The target was a DUF2188 domain-containing protein from Streptomyces, possibly a single domain of it. Its modelled binding site comprised a short helical stretch, neighbouring strands and several loops, including the C-terminal tail.

Target sequence: MSRLPDPPAPALTWEPEVLDAARATPAPLYAVALPDTAGHGWNISLLDGSGEVRDAFTATDLEEADRELQQRGYLSMAAAMGRDWERLTPNRHESRYGTPVFRDPGEPL

The starting design, a helical minibinder of 84 residues: PPTPRERRQAERLLAQLDAYLDRMERVIERGADPALFAETAGDFQYVFDYVAEHSPAGRADLERSRRRFEELKRRFEAARAARQ

Backbone model:
């Protein structure tokens, strides 16, 4: 059982602007918020430097997304600076947002 | 000259750097785990580099943060040596 190959990760299609932002960030992770097609919220994906998703969740807004990140032991640059997430698609109808993500320094050892 | 918003943002980022330095100090005091120290140092370095590149208002205070980081690395190495 320990020798079974891991299943391939689901293929995710990222817009070039999103991939460029995730790859350009100096932080270990980059959070991307995409609108939820079924409702009134956001699908949040944490990308590493290669563009692989390391964690994901949903949130109703970006303030809730930052609270959830903190519950998972992270801190976004947006929360750290007290500013909005960066809009990644300035010329598109649907907005995409992103922010670098770090470990929360207040996490217990 | 930096705007008031830029100054507030720089202050928040510098406080973040201090928080990582404080965490590294706690790692040293609580067994000097090399994986925890390296992880925290990596996060410190990312925020430090962000301030250096994107926050002119914060750059003036980076030298103090850098010096404390170098001190903590020396303390970490000393704590590791004492355990061997």
């Amino acid at each position: 059982m320990s020798r079974l190959p891991d299943p391939p990760a689901p293929a995710l299609t990222w817009e070039p602007e999103v991939l460029d932002a995730a790859r350009a960030t100096p932080a270990p992770l980059y959070a991307v918020a995409l609108p939820d097609t079924a409702g009134h919220g956001w699908n949040i994906s944490l990308l590493d430097g290669s563009g692989e998703v390391r964690d994901a969740f949903t949130a109703t807004d970006l303030e809730e997304a930052d609270r959830e990140l903190q519950q998972r032991g992270y801190l976004s640059m947006a929360a750290a600076m007290g500013r909005d997430w960066e809009r990644l698609t300035p010329n598109r109808h649907e907005s995409r947002y992103g922010t670098p993500v770090f470990r929360d320094p207040g996490e217990p050892l | 000259p930096p705007t008031p918003r830029e100054r507030r943002q720089a202050e928040r980022l510098l406080a973040q750097l201090d928080a990582y330095l404080d965490r590294m100090e706690r790692v040293i005091e609580r067994g000097a785990d090399p994986a925890l120290f390296a992880e925290t140092a990596g996060d410190f370095q990312y925020v430090f580099d962000y301030v250096a590149e994107h926050s002119p208002a914060g750059r003036a205070d980076l030298e103090r943060s850098r010096r404390r980081f170098e001190e903590l690395k020396r303390r970490f190495e000393a704590a590791r040596a004492a355990r061997q």

Every structure and effect described here came from a computed prediction of the interface, not from measurement. Each candidate carried one or two swaps in the binder and was compared with the parent, the best design up to that point.

## Candidate 1: R23F and Y46L

R23 in helix 1 became phenylalanine, and Y46 in helix 2 became leucine. The starting design could not be placed reliably on the target, so its contacts were unknown. In terms of predicted binding, the pair was a step backward. The candidate's placement was also uncertain, and neither swap could be singled out.

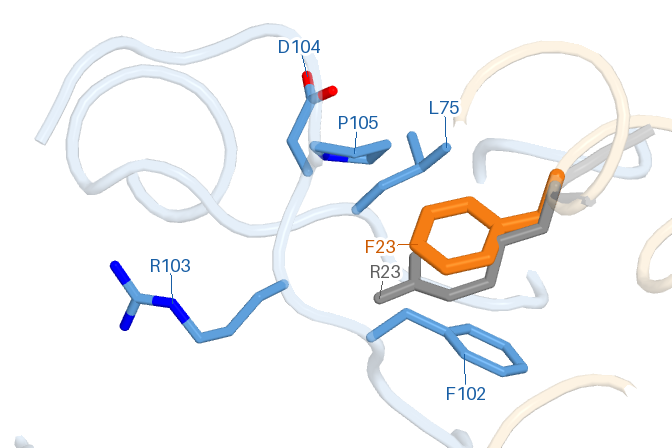
R23F near target F102, R103 and P105, with the old side chain gray, the new one orange and target residues blue. Throughout, dashed lines are the polar contacts of just the one model drawn; a bond that most other predictions lack is treated as absent in the text.

## Candidate 2: R23V

The same arginine was swapped alone, for valine. Predicted binding dropped. No dependable contacts emerged, but the loss suggested that arginine's length or charge mattered here.

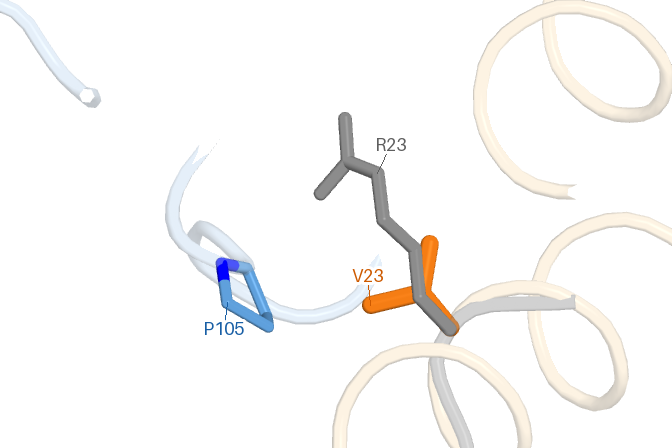
R23V beside target P105.

## Candidate 3: A19Q and Y20I

In helix 1, A19 grew into a polar glutamine and Y20 traded its ring for isoleucine. The model estimated that this diminished binding. Without a trustworthy structure, the cause remained open.

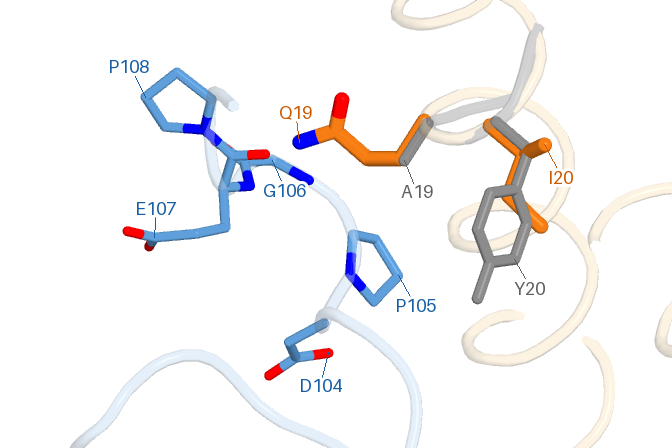
A19Q and Y20I beside target residues D104 to P108.

## Candidate 4: E39S

The acidic E39 in helix 2 gave way to a small, neutral serine. Once this swap was introduced, the design was predicted to bind neither more tightly nor more weakly. Its position stayed unresolved, and the swap was not kept.

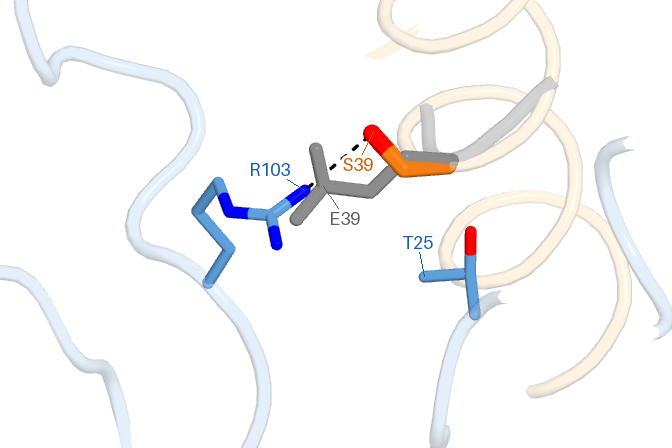
E39S near target T25 and R103.

## Candidate 5: R23F and Y46R

Phenylalanine at position 23 was now paired with arginine in place of Y46. Set against the parent, this variant was a weaker predicted binder. Both pairs containing R23F had thus lost ground, though neither isolated it or gave interpretable contacts.

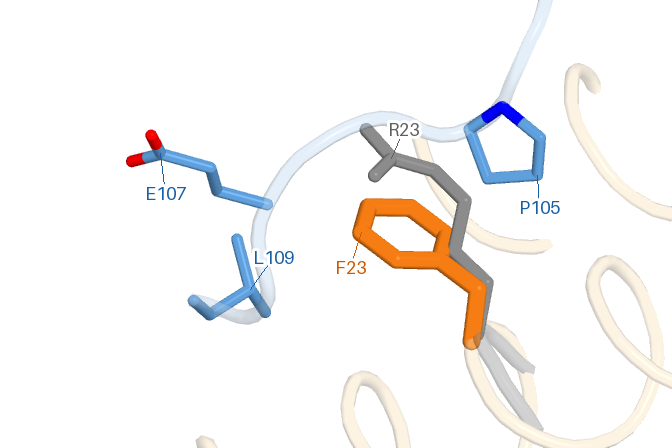
R23F near target P105, E107 and L109.

## Candidate 6: R12V and Y20V

Valine replaced two large residues of helix 1, R12 and Y20. With these swaps, the design ranked below the parent in predicted binding. Shorter reach or valine's poor fit in helices may have contributed, but the structure was too uncertain to tell.

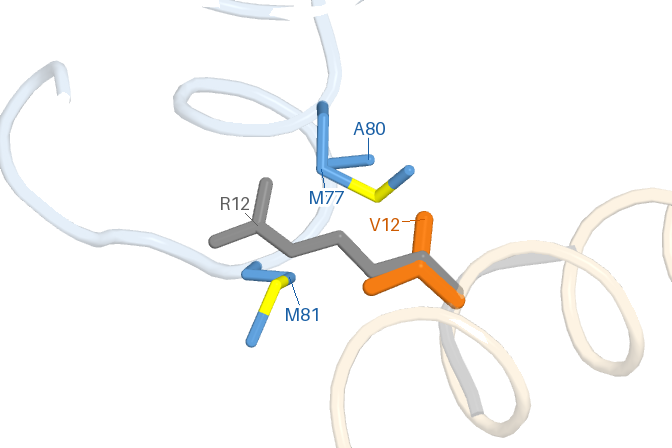
R12V near target M77, A80 and M81.

## Candidate 7: Q16A and E77P

Still on the starting design, Q16 in helix 1 became alanine and E77 in helix 3 became proline. For computed binding, this was an improvement, and the candidate became the parent.

The binder now had a well-defined placement. A16 only grazed target P105, and binder P77 made no consistent contact, so their contacts did not explain the gain. Alanine favors helices and proline tends to break them, so either might have adjusted the binder's shape.

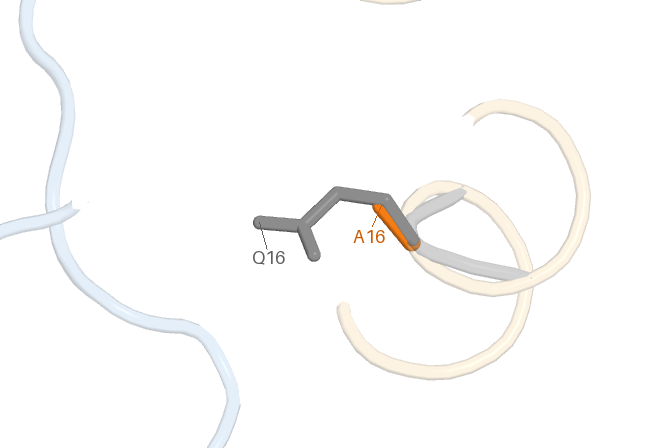
Q16A, with no target residue close enough to be drawn.

## Candidate 8: E39A and E70W

Alanine replaced E39, which lay against target T25 and R103 and formed a salt bridge with the latter. Tryptophan replaced E70 in helix 3, which brushed target A11 and L12. Predicted binding fell sharply. The binder no longer docked convincingly. Alanine could not keep the salt bridge, but either swap might have been responsible.

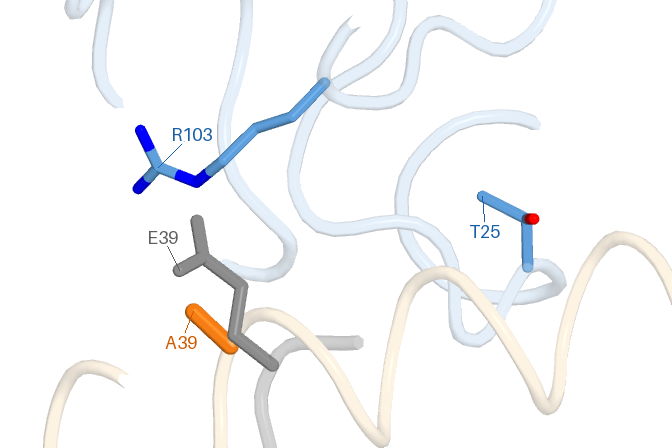
E39A beside target T25 and R103.

## Candidate 9: K73V

K73 in helix 3, which rested against target W14, was swapped for valine. By the model's estimate, binding was greatly diminished. The placement became uncertain. Lysine's long chain can lie along an aromatic ring, and valine was probably too short to do so.

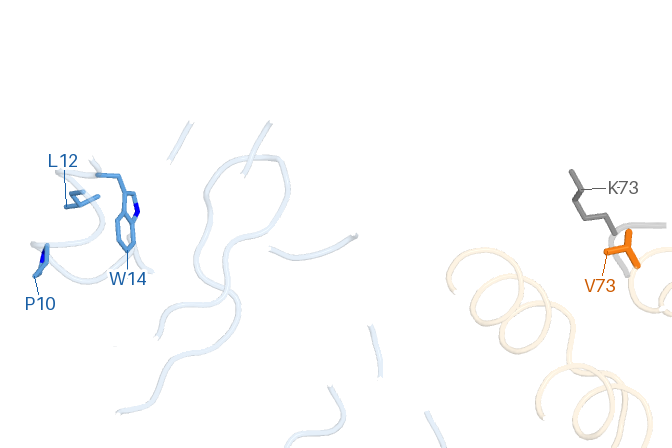
K73V near target P10, L12 and W14.

## Candidate 10: E70S

E70, in glancing contact with target A11 and L12, was changed alone to serine. The design became a much weaker binder in the prediction. It also lost its defined placement, which such marginal contacts did not explain.

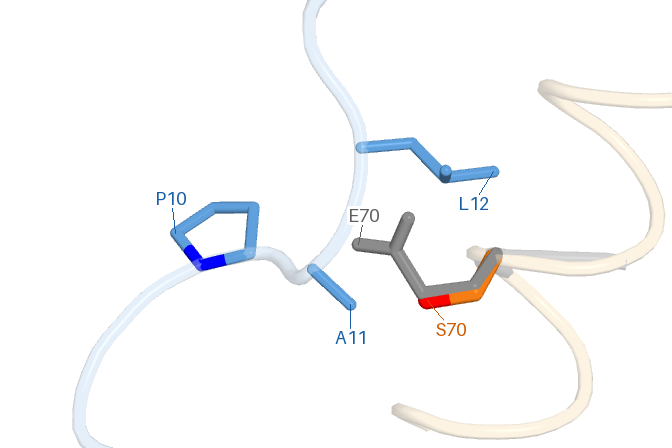
E70S overlaid on the parent's pose, near target P10, A11 and L12.

## Candidate 11: Y46L

Leucine replaced Y46, whose ring sat among target P28, M77, P100 and F102. Compared with the parent, the variant was expected to bind more weakly. No reliable arrangement remained. Leucine is hydrophobic too, so this patch plausibly preferred a broad aromatic face, which stacks well against prolines.

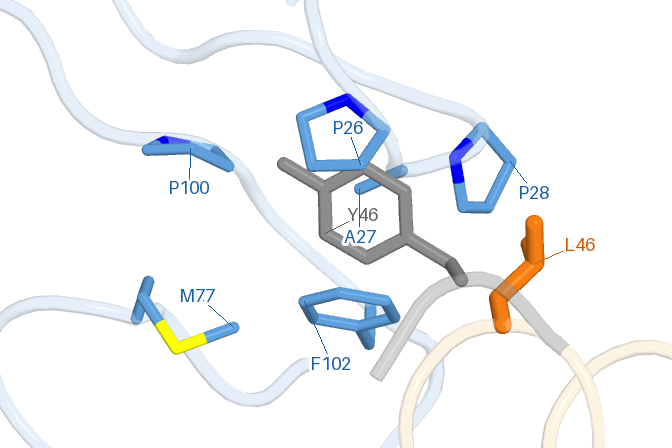
Y46L among target P28, M77, P100 and F102.

## Candidate 12: R23M

Methionine replaced R23, which hydrogen-bonded to the backbone of target E107 and leaned on target L109. The prediction put this candidate far below the parent as a binder. Its contacts could not be resolved. Methionine offers length but cannot donate that hydrogen bond, so arginine's polar tip probably mattered, consistent with the valine and phenylalanine candidates.

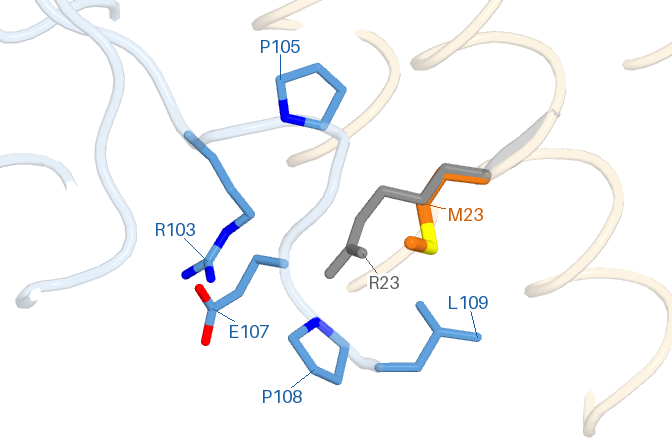
R23M overlaid on the parent's pose, near target P105, E107 and L109.

## Candidate 13: A35F

A35 in helix 2, which had no lasting contact with the target, became phenylalanine. In modelled binding, this was a setback. The docking became doubtful, and the contacts offered no explanation.

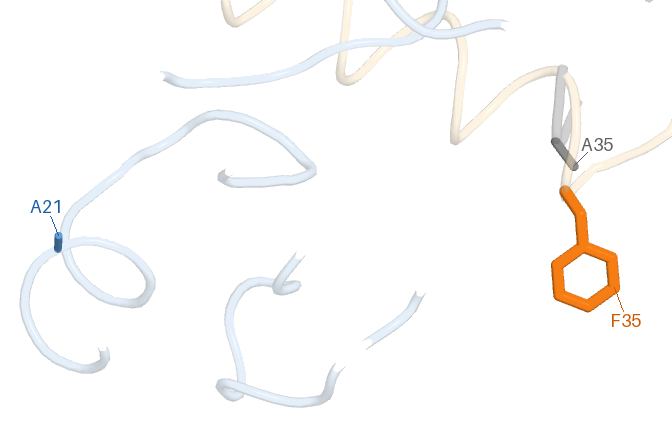
A35F near target A21.

## Candidate 14: L13G

L13 in helix 1, which pressed against target M81, was reduced to glycine. Predicted binding rose greatly, and this candidate became the parent.

G13 only skimmed target A80 and M81, but the binder shifted. R5 gained a salt bridge with target D84, R23 a hydrogen bond to the backbone of target P105, and V47 contact with target M77. Binder A38, E39 and A41 lost their packing against target A21, R103 and W14, respectively. Removing leucine's bulk probably let helix 1 settle into a better position.

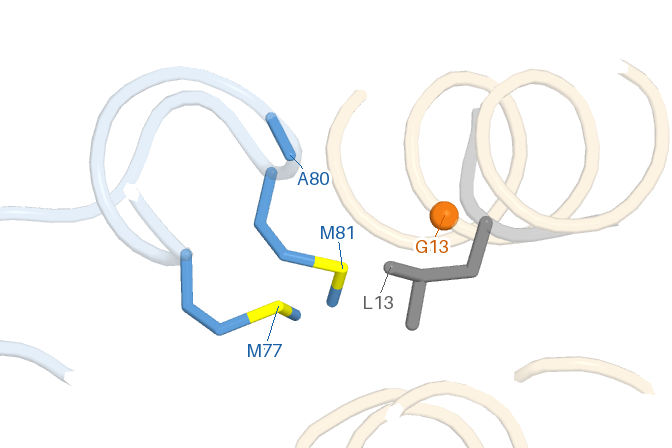
L13G beside target M77, A80 and M81.

## Candidate 15: Q9E

Q9 in helix 1, which touched target M81 and R83, became glutamate. The model estimated essentially no change in binding, and the parent stayed. E9 kept its packing against target R83 and added a salt bridge to it, but lost contact with target M81. That loss, or the cost of stripping water from the charges, may have offset the new pairing.

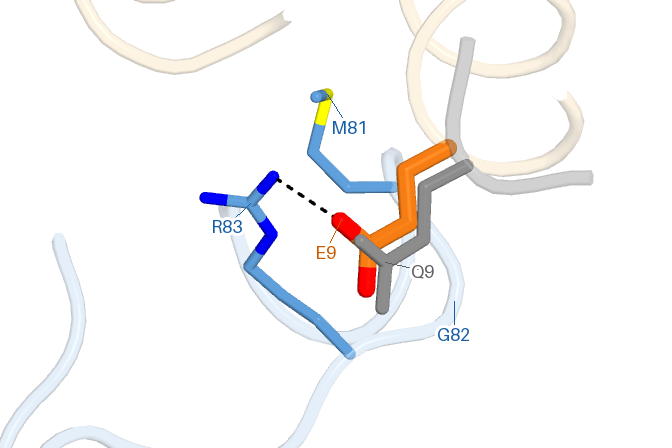
Q9E beside target M81, G82 and R83.

## Candidate 16: A38F and D43M

In helix 2, phenylalanine replaced A38, now without a stable contact, and methionine replaced D43, which lay against target F102. With both introduced, predicted binding was about as tight as before, and neither was kept.

F38 reached target W14, V18 and A22, while M43 touched target F102 and R103. Binder P77 met target W14, but V47 left target M77. More hydrophobic contact brought no net gain, though the swaps could have offset each other.

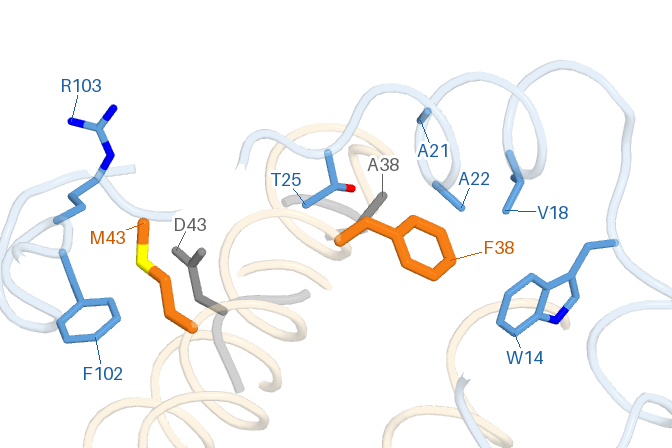
A38F and D43M with target W14, V18, A22, F102 and R103.

## Candidate 17: D43K

D43, against target F102, was swapped for the oppositely charged lysine. Next to the parent, this variant was a far weaker predicted binder.

K43 still touched target F102, and Q9 gained a hydrogen bond to the backbone of target G82. However, R12 and Y20 lost their hydrogen bonds to the target backbone at A79 and R103, and E39 lost its salt bridge. A positive charge near target R103 plausibly unsettled this network.

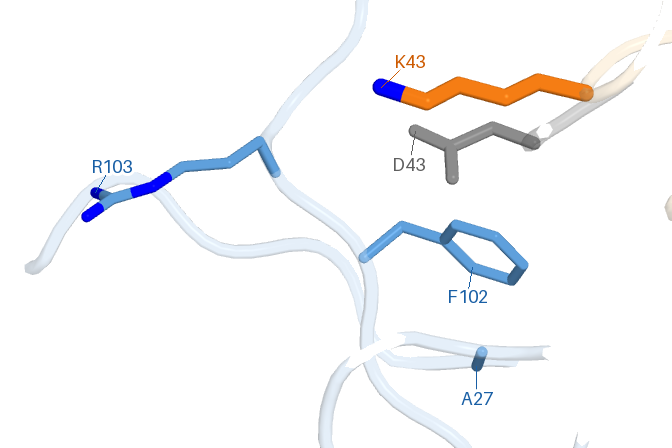
D43K near target A27, F102 and R103.

## Candidate 18: A16T

A16, which lightly touched target A80, became threonine. The design ranked above the parent in predicted binding, and the swap was kept.

T16 nestled against target A80 and hydrogen-bonded to its backbone, although V47 lost contact with target M77. Threonine probably suited this spot by supplying a hydroxyl on a side chain more compact than the original glutamine.

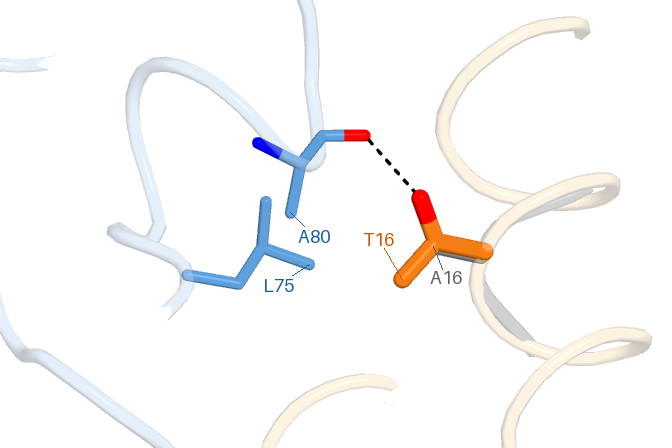
A16T beside target L75 and A80.

## The resulting design and its interface

Candidate 18 was the best overall and ranked far above the start, from which it differed by L13G, Q16T (by way of alanine) and E77P.

Final sequence: PPTPRERRQAERGLATLDAYLDRMERVIERGADPALFAETAGDFQYVFDYVAEHSPAGRADLERSRRRFEELKRRFPAARAARQ

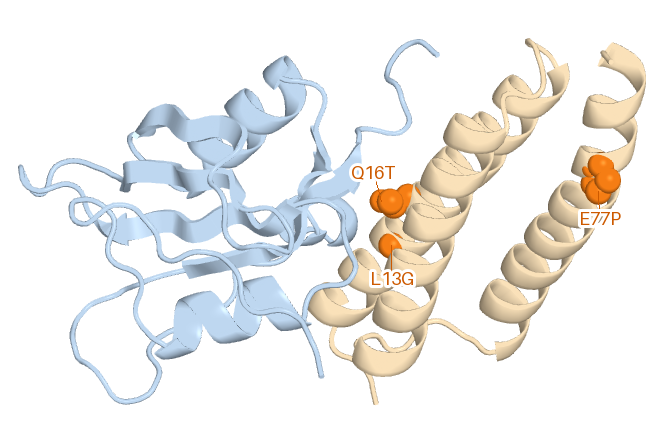
The final complex, with the target pale blue, the binder pale orange and side chains that differ from the start as orange spheres.

The predictions favored a helix 1 whose side chains hydrogen-bonded to the target's backbone: R12 to A79, T16 to A80, Y20 to R103, R23 to P105 and E107, and R26 to P105. They preferred glycine to leucine at binder position 13, and a small hydroxyl-bearing residue at 16. Binder R5 and E39 supplied opposite charges for target D84 and R103, while binder V27 and R30 covered target L109.

On helix 2, the favored design used aromatic and small hydrophobic side chains. Y46 lay against target P26, M77, P100 and F102, Y50 against target M77, M81 and R83, and V47 and V51 against target F102 and M81, respectively.

The predictions disfavored a hydrophobic replacement for binder R23, leucine at 46, lysine at 43 and phenylalanine at 35. They also argued against shortening binder E70 or K73, although both were tested only before the binder shifted.